# Mutations in a nanobody designed against a DUF3887 domain-containing protein

The starting design is a 116-residue nanobody modelled with all three CDRs against the DUF3887 domain-containing protein of Marseilla massiliensis. All structures and binding outcomes here come from prediction, and none has been measured.

Target sequence: MKIRHILLSSAMLLLASCGQQHKAESVVEDFMENNLKDASALQIVEYSDIDSTRYLNDSIINKLRNTAKNSSMYAGRTEFAQRNKDEKLIIIRVRYKINGQDFHDTFYLNKEMTGVIALKNN

Starting nanobody: EVQLVESGGGLVQAGGSLRLSCAASGSISNIRTMGWYRQAPGKQRVVVASILRNGSITYSNSVKGRFTISRDNAKNTVYLQMNSLKPEDTAVYYCWLQKRGGPEYWGQGTQVTVSS

Folding the sequences together gives this model.
Amino acid sequence: MKIRHILLSSAMLLLASCGQQHKAESVVEDFMENNLKDASALQIVEYSDIDSTRYLNDSIINKLRNTAKNSSMYAGRTEFAQRNKDEKLIIIRVRYKINGQDFHDTFYLNKEMTGVIALKNN
Amino acid sequence: EVQLVESGGGLVQAGGSLRLSCAASGSISNIRTMGWYRQAPGKQRVVVASILRNGSITYSNSVKGRFTISRDNAKNTVYLQMNSLKPEDTAVYYCWLQKRGGPEYWGQGTQVTVSS
């Protein structure tokens, strides 16, 4: 395999990784825009690279969901995507500001990155 | 690359009105939020009002009922109608926008001075 072909393969893998990153960011941003009470004051500072986990069980997910729904930041009608049984979750973290105050949240997405399963506010 | 062009600042007596405008040009796709911040002397820059592309609005408590933000998505322009101005509204007013994904852009600022 020639060096030229190896470099092209690496570039294609990096582009695919960028596509998954953008998809995760878009899912999170849609969720925040739809569910934060002060979404129009949202200022995104940065996203983490995506990661994954199998460590969240349903009990932990339910606790995180309830905490988010009861927070002063999210509307009480906030809805989360359903998790397929034993599905690996995608992790992305976001640093953001609302009215100048800093926040750091962890978002857990379904594997297909179509919705937010749970979130943890710092 | 986005350029923000502000206009409408100036000196006005208390109780008066001003209208600020800010037009975005350049790479204007995917603009999520446009808004106005202000910075009074010796203070931090703080949000005054912001508006999503879908029309959802947030005002700071200090301006609610007196200021009105509006947005023309076709022209990528945001406006701030400032009525019943008070001396404490004196500040440099900055146009701001953020694209989806996080990139943000600031105007140069325009001085608003409200005299008693």
């Amino acid at each position: 395999m020639k060096i030229r072909h190896i470099l092209l393969s690496s570039a294609m893998l990096l582009l695919a990784s960028c596509g998954q990153q953008h998809k995760a960011e878009s899912v999170v941003e849609d969720f925040m825009e739809n569910n934060l009470k002060d979404a129009s004051a949202l200022q995104i500072v940065e996203y983490s690279d995506i990661d994954s986990t199998r460590y969240l069980n349903d009990s932990i997910i339910n606790k995180l969901r309830n905490t988010a729904k009861n927070s002063s930041m999210y509307a009480g009608r906030t809805e989360f995507a359903q998790r397929n049984k034993d599905e690996k979750l995608i992790i992305i973290r976001v640093r953001y500001k609302i009215n100048g105050q800093d926040f750091h949240d962890t978002f857990y997405l379904n594997k297909e990155m179509t919705g937010v399963i749970a979130l943890k506010n710092n | 690359e986005v350029q923000l062009v502000e206009s409408g600042g100036g000196l006005v007596q208390a109780g008066g009105s001003l209208r600020l405008s800010c037009a975005a040009s350049g790479s204007i796709s995917n603009i999520r939020t446009m808004g106005w911040y202000r910075q009074a002397p010796g203070k931090q820059r703080v949000v005054v009002a912001s508006i999503l592309r879908n029309g959802s609005i947030t005002y700071s408590n200090s301006v609610k009922g007196r200021f009105t933000i509006s947005r023309d998505n076709a022209k990528n322009t945001v406006y701030l109608q400032m009525n019943s101005l008070k001396p404490e509204d004196t500040a440099v007013y900055y146009c701001w926008l953020q694209k989806r994904g996080g990139p943000e852009y600031w105007g140069q600022g325009t001085q608003v001075t409200v005299s008693s």

Numbering is sequential along each chain rather than by an antibody scheme, and residues are the nanobody's unless marked as the target's. Arg32, Arg100 and Gly101 face an acidic helix bearing target Glu29, Asp30 and Glu33. Ser50, Leu52 and Thr58 gather around target Ser40, while Trp96, Gln98 and Glu104 meet the strand carrying target Gln43 and Ile44. Each mutant is made from the current lead, compared with it, and carried forward only if predicted to bind better.

1. Arg32→Tyr is expected to weaken binding greatly. This CDR1 arginine forms a salt bridge with target Glu33, hydrogen-bonds to the backbone of target Leu42 and lies against target Glu29. Tyrosine lacks both its charge and its flexible reach, which may be why the mutant cannot be placed reliably on the target.

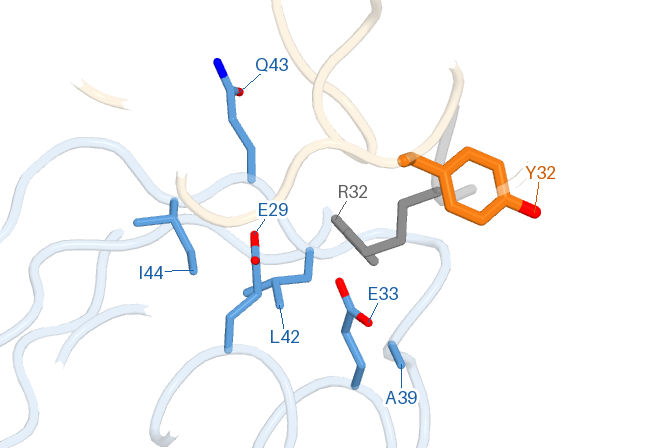
Arg32→Tyr is shown near target Glu29, Glu33 and Leu42, with the old side chain gray, the new one orange and target residues blue. Only one of the repeated predictions is pictured each time, with dashes for its possible hydrogen bonds; a bond that most other predictions lack is treated as absent in the text.

2. The predicted effect of Thr58→Trp with Glu104→Thr is to weaken binding. Thr58 in CDR2 hydrogen-bonds to target Ser40 through backbone and side chain, and Glu104 in CDR3 bonds to target Gln43. Tryptophan may crowd the first site and threonine fall short of the second, but the pose is uncertain and the effects are inseparable.

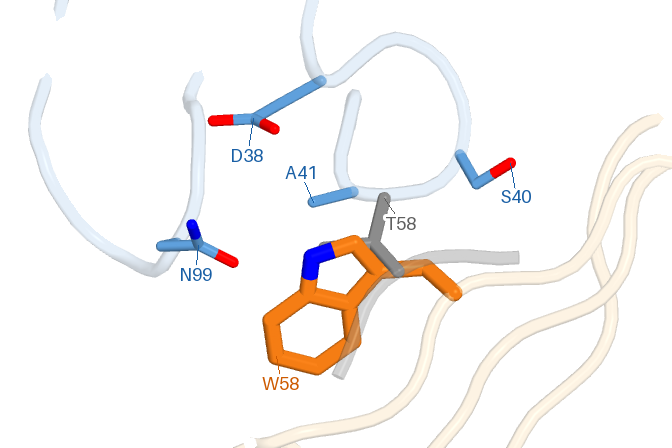
Thr58→Trp is shown with target Asp38, Ser40 and Ala41.

3. There is reason to expect that Arg100→Tyr makes binding much weaker. Arg100 in CDR3 forms salt bridges with target Asp30 and Glu33 and hydrogen-bonds to target Ser26. No dependable pose emerges with tyrosine, whose neutral ring probably suits this acidic surface poorly.

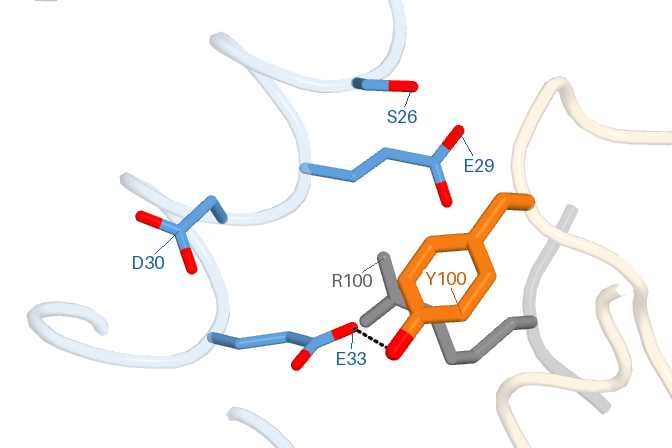
Arg100→Tyr is shown with target Ser26, Glu29, Asp30 and Glu33.

4. Ser50→Val is expected to weaken binding. Ser50 in CDR2 hydrogen-bonds to the backbone of target Ser40. Valine's contacts are uncertain, but its branched side chain may be too bulky so near the target's main chain.

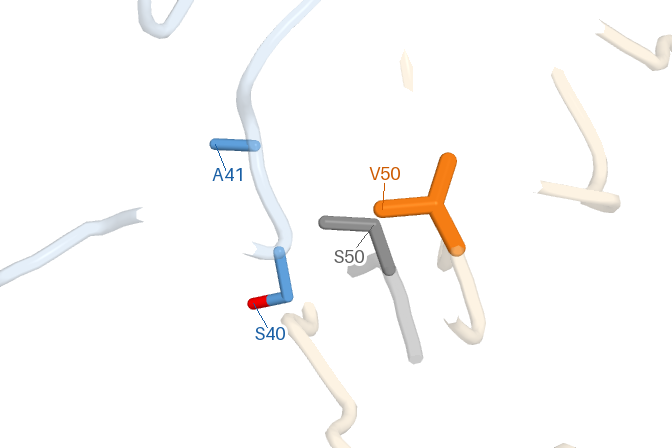
Ser50→Val is shown beside target Ser40 and Ala41.

5. What Arg100→Val and Gly101→Leu do to modelled binding is weaken it sharply. Valine cannot replace the arginine's salt bridges, and leucine may distort CDR3 where the Gly101 backbone bonds to target Glu29. The pose is unresolved, and either mutation could contribute.

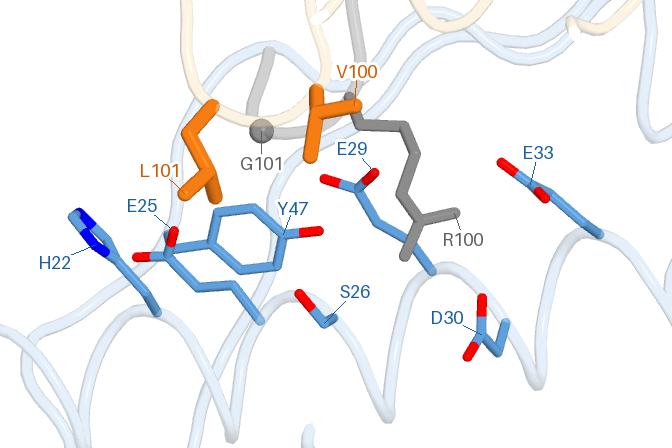
Arg100→Val and Gly101→Leu are shown with target Ser26, Glu29, Asp30 and Glu33.

6. There is reason to expect that Leu52→Ser makes binding far weaker. Leu52 in CDR2 rests against target Ser40, whereas serine cannot be placed with confidence. This modest contact does not explain so large an effect.

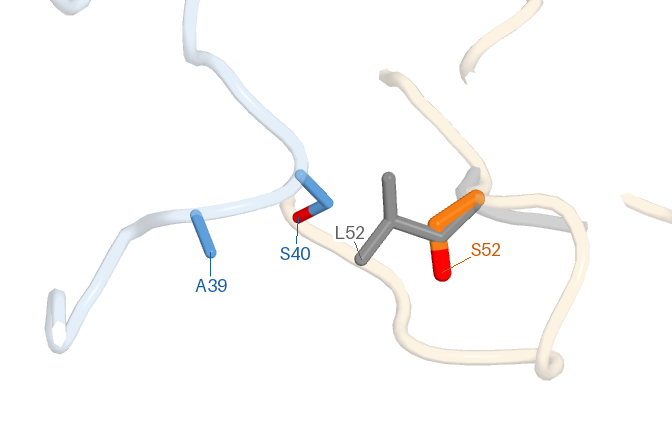
Leu52→Ser is overlaid on the current lead's pose, beside target Ala39 and Ser40.

7. Ile57→Leu with Gly101→Asn is expected to weaken binding. Ile57 in CDR2 only grazes target Ser40, while the Gly101 backbone bonds to target Glu29. Asparagine might disfavor a loop shape that glycine allows, but the new contacts are uncertain and neither mutation is tested alone.

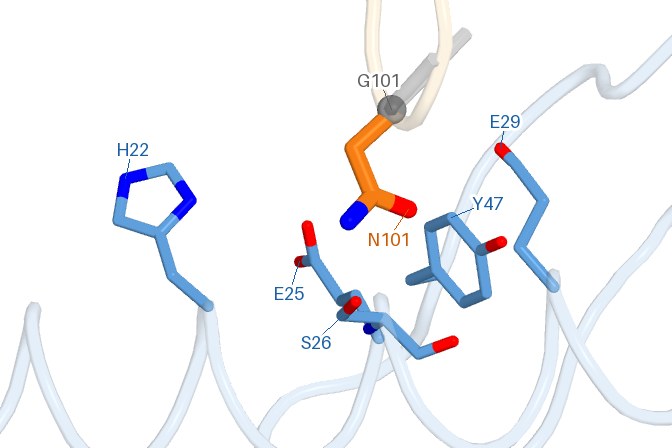
Gly101→Asn is overlaid on the current lead's pose, near target Glu25, Ser26 and Glu29.

8. The computed effect of Thr58→Ile with Arg100→Val is to weaken binding greatly. Nonpolar groups replace both the hydroxyl that bonds to target Ser40 and the charge facing target Asp30 and Glu33, and no reliable pose results. Lost charge is a plausible cause, though not isolated here.

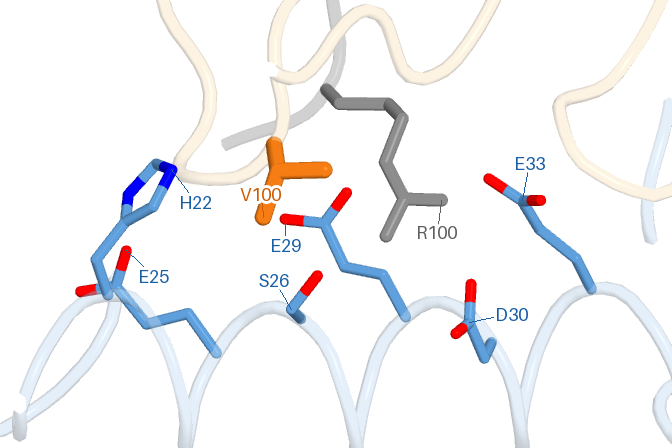
Arg100→Val is shown with target Ser26, Glu29, Asp30 and Glu33.

9. There is reason to expect that Gln98→His makes binding much weaker. Gln98 in CDR3 lies against target Gln43 and Ile44 and hydrogen-bonds to the latter's backbone. Histidine's placement is unclear, but its rigid ring may not reproduce the amide's bonding geometry.

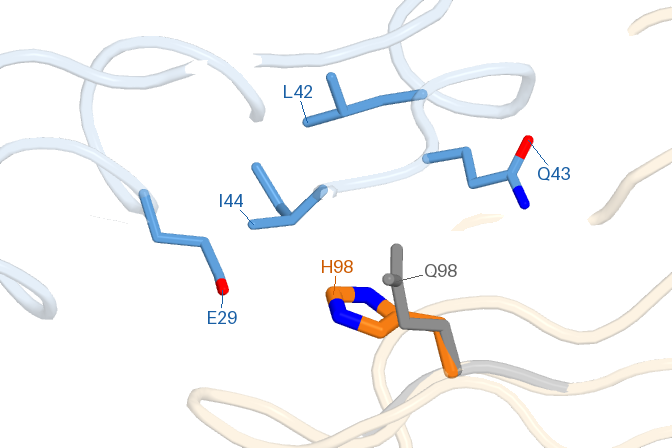
Gln98→His is overlaid on the current lead's pose, beside target Gln43 and Ile44.

10. Ser50→Ala with Pro103→Ala is expected to improve binding. Ala50 nestles against target Ser40, whose backbone now hydrogen-bonds to Thr33 in place of the serine. Arg100 gains a salt bridge with target Glu29 as Arg32 loses its packing there. Alanine may fit where valine does not, but position 103 in CDR3, without steady target contact before or after, could also matter through loop shape. Both mutations pass into the current lead.

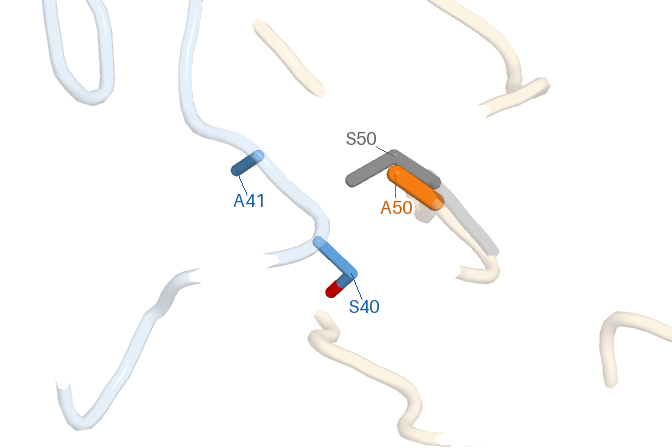
Ser50→Ala is shown beside target Ser40 and Ala41.

11. What Arg32→Asn does to predicted binding is weaken it sharply. In the current lead, Arg32 lies along target Glu33 and Leu42 and bonds to the backbone of target Ala39 and Leu42. Asparagine is polar but probably too short to span these partners, and the pose is uncertain.

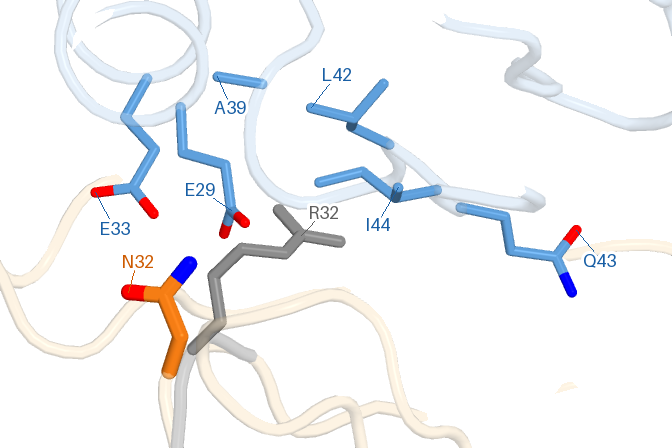
Arg32→Asn is overlaid on the current lead's pose, near target Glu33, Ala39 and Leu42.

12. There is reason to expect that Arg100→Thr with Gly101→Arg makes binding far weaker. Arg100 in the current lead pairs with target Glu29, Asp30 and Glu33, while the mutant has no trustworthy pose. An arginine one position along apparently cannot substitute, although losing glycine may carry its own cost.

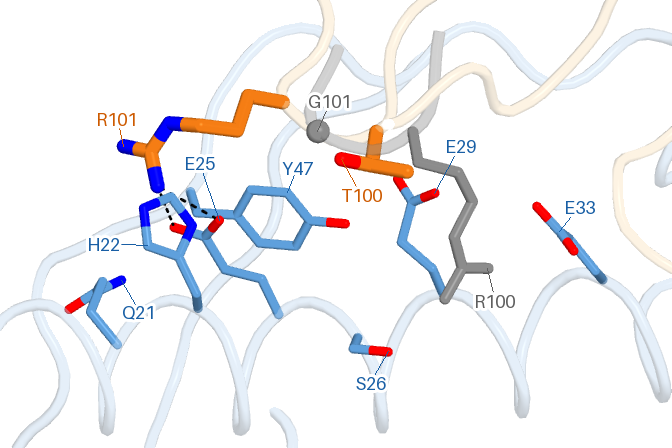
Arg100→Thr and Gly101→Arg are shown with target Glu25, Ser26, Glu29 and Glu33.

13. Arg32→Val is expected to weaken binding greatly. Valine's side chain cannot donate the hydrogen bonds that arginine makes to the backbone of target Ala39 and Leu42. The pose is unresolved, and a short hydrophobic group seems to offer little in exchange.

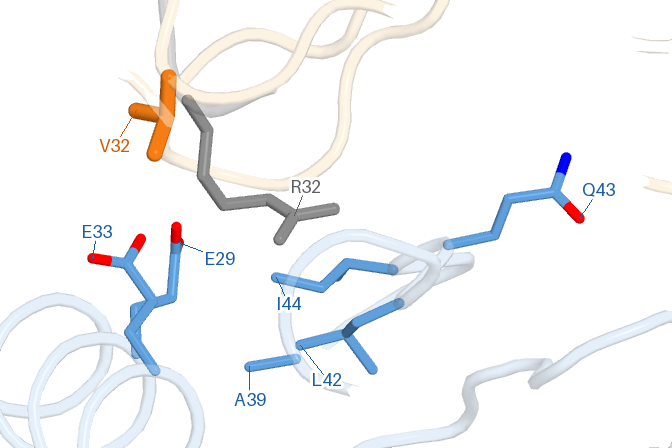
Arg32→Val is overlaid on the current lead's pose, near target Glu33, Ala39 and Leu42.

14. The modelled effect of Gln98→Asn is to weaken binding severely. The amide survives on a side chain one methylene shorter, perhaps out of reach of the backbone of target Ile44. Although the new contacts are uncertain, this and the histidine mutant suggest that length and geometry both matter.

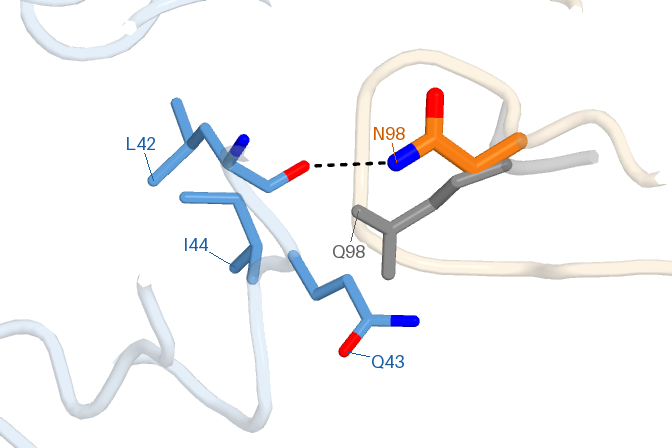
Gln98→Asn is shown with target Leu42, Gln43 and Ile44.

15. There is reason to expect that Arg32→Trp makes binding much weaker. Tryptophan offers a broad surface, but its neutral indole probably cannot bridge target Ala39 and Leu42 as arginine does. No reliable pose emerges.

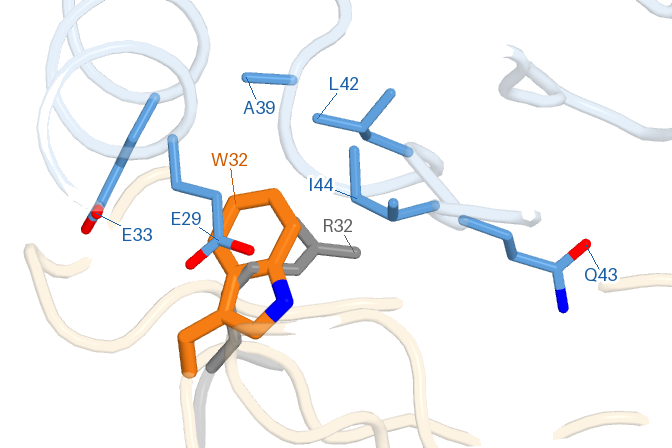
Arg32→Trp is shown with target Glu33, Ala39 and Leu42.

16. Arg32→Trp with Thr58→Leu is expected to weaken binding greatly. Leucine removes the hydroxyl that bonds to target Ser40, and the pose is again uncertain. Trp32 alone gives a large predicted loss, so leucine offers no rescue, but its own effect is unclear.

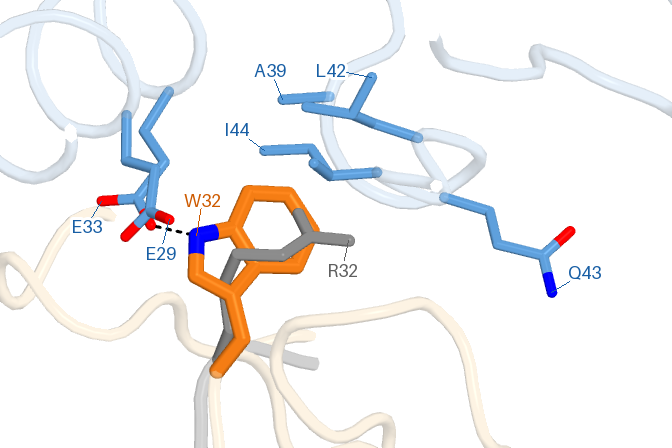
Arg32→Trp is shown with target Glu29, Glu33, Leu42 and Ile44.

17. What Leu52→Gly does to predicted binding is strengthen it. Leucine in the current lead touches target Glu33, Ala39 and Ser40, whereas glycine only brushes the last. Arg32 gains packing against target Glu29 and takes over that salt bridge from Arg100, and Glu104 settles against target Gln43. Because serine also removes bulk yet fares badly, glycine's backbone freedom or the changed background may be responsible. This mutant becomes the current lead.

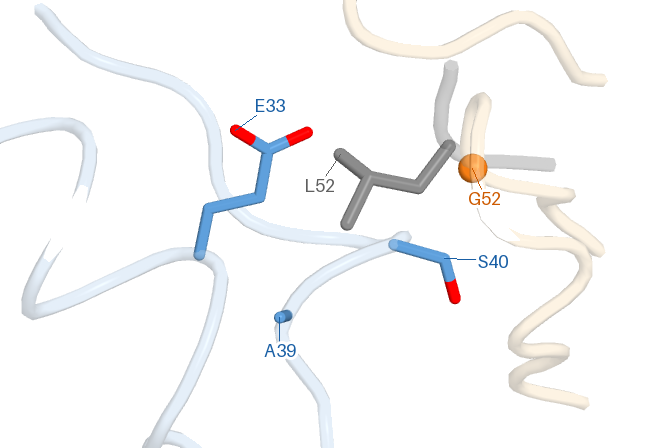
Leu52→Gly is shown with target Glu33, Ala39 and Ser40.

18. There is reason to expect that Arg53→Tyr makes binding stronger. Arg53 in CDR2 forms a salt bridge with target Glu33, while tyrosine makes no persistent target contact. Arg32 switches its salt bridge from target Glu29 to Glu33 and gains contact with target Ile44, and Arg100 makes the opposite switch. Removing a competing positive charge may let these arginines pair more favorably. The mutation is kept.

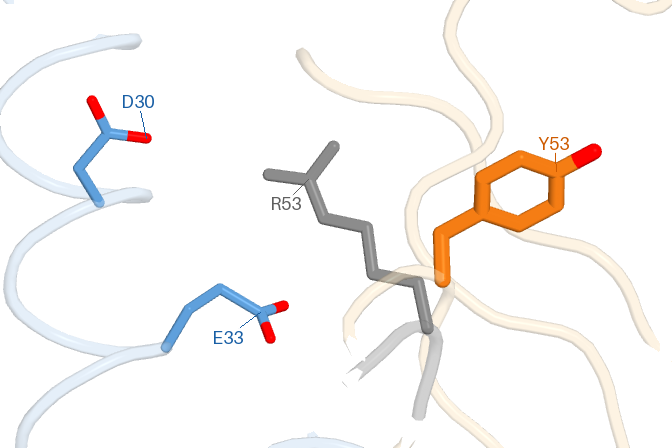
Arg53→Tyr is shown with target Asp30 and Glu33.

The best design overall is mutant 18, carrying Ser50→Ala, Leu52→Gly, Arg53→Tyr and Pro103→Ala. Its interface is modelled with confidence, and it is predicted to bind far better than the starting design.

Final nanobody: EVQLVESGGGLVQAGGSLRLSCAASGSISNIRTMGWYRQAPGKQRVVVAAIGYNGSITYSNSVKGRFTISRDNAKNTVYLQMNSLKPEDTAVYYCWLQKRGGAEYWGQGTQVTVSS

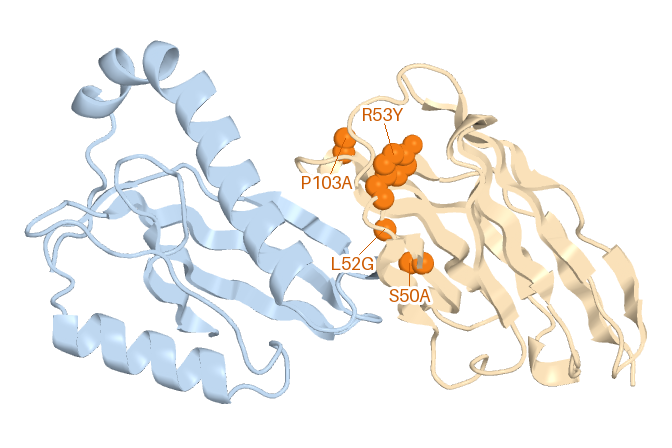
The final complex is shown with the target pale blue, the nanobody pale orange and side chains that differ from the start as orange spheres.

Against this target, the predictions favor long polar side chains at three positions: Arg32 linking target Glu33 to the backbone of target Ala39 and Leu42, Arg100 engaging target Ser26, Glu29 and Asp30, and Gln98 reaching the backbone of target Ile44. Near target Ser40 they favor small residues, namely Gly52 and Ala50, the latter tested only alongside Ala103. Thr58, Gly101 and Glu104 hydrogen-bond to the target and appear worth keeping, though they are changed only in double mutants. The predictions argue against aromatic or shorter replacements at 32, 98 and 100, valine at 50 and, at least in the starting background, serine at 52. Even on this acidic surface, they favor well-placed positive charge over more of it, with arginine at 32 and 100 but tyrosine at 53.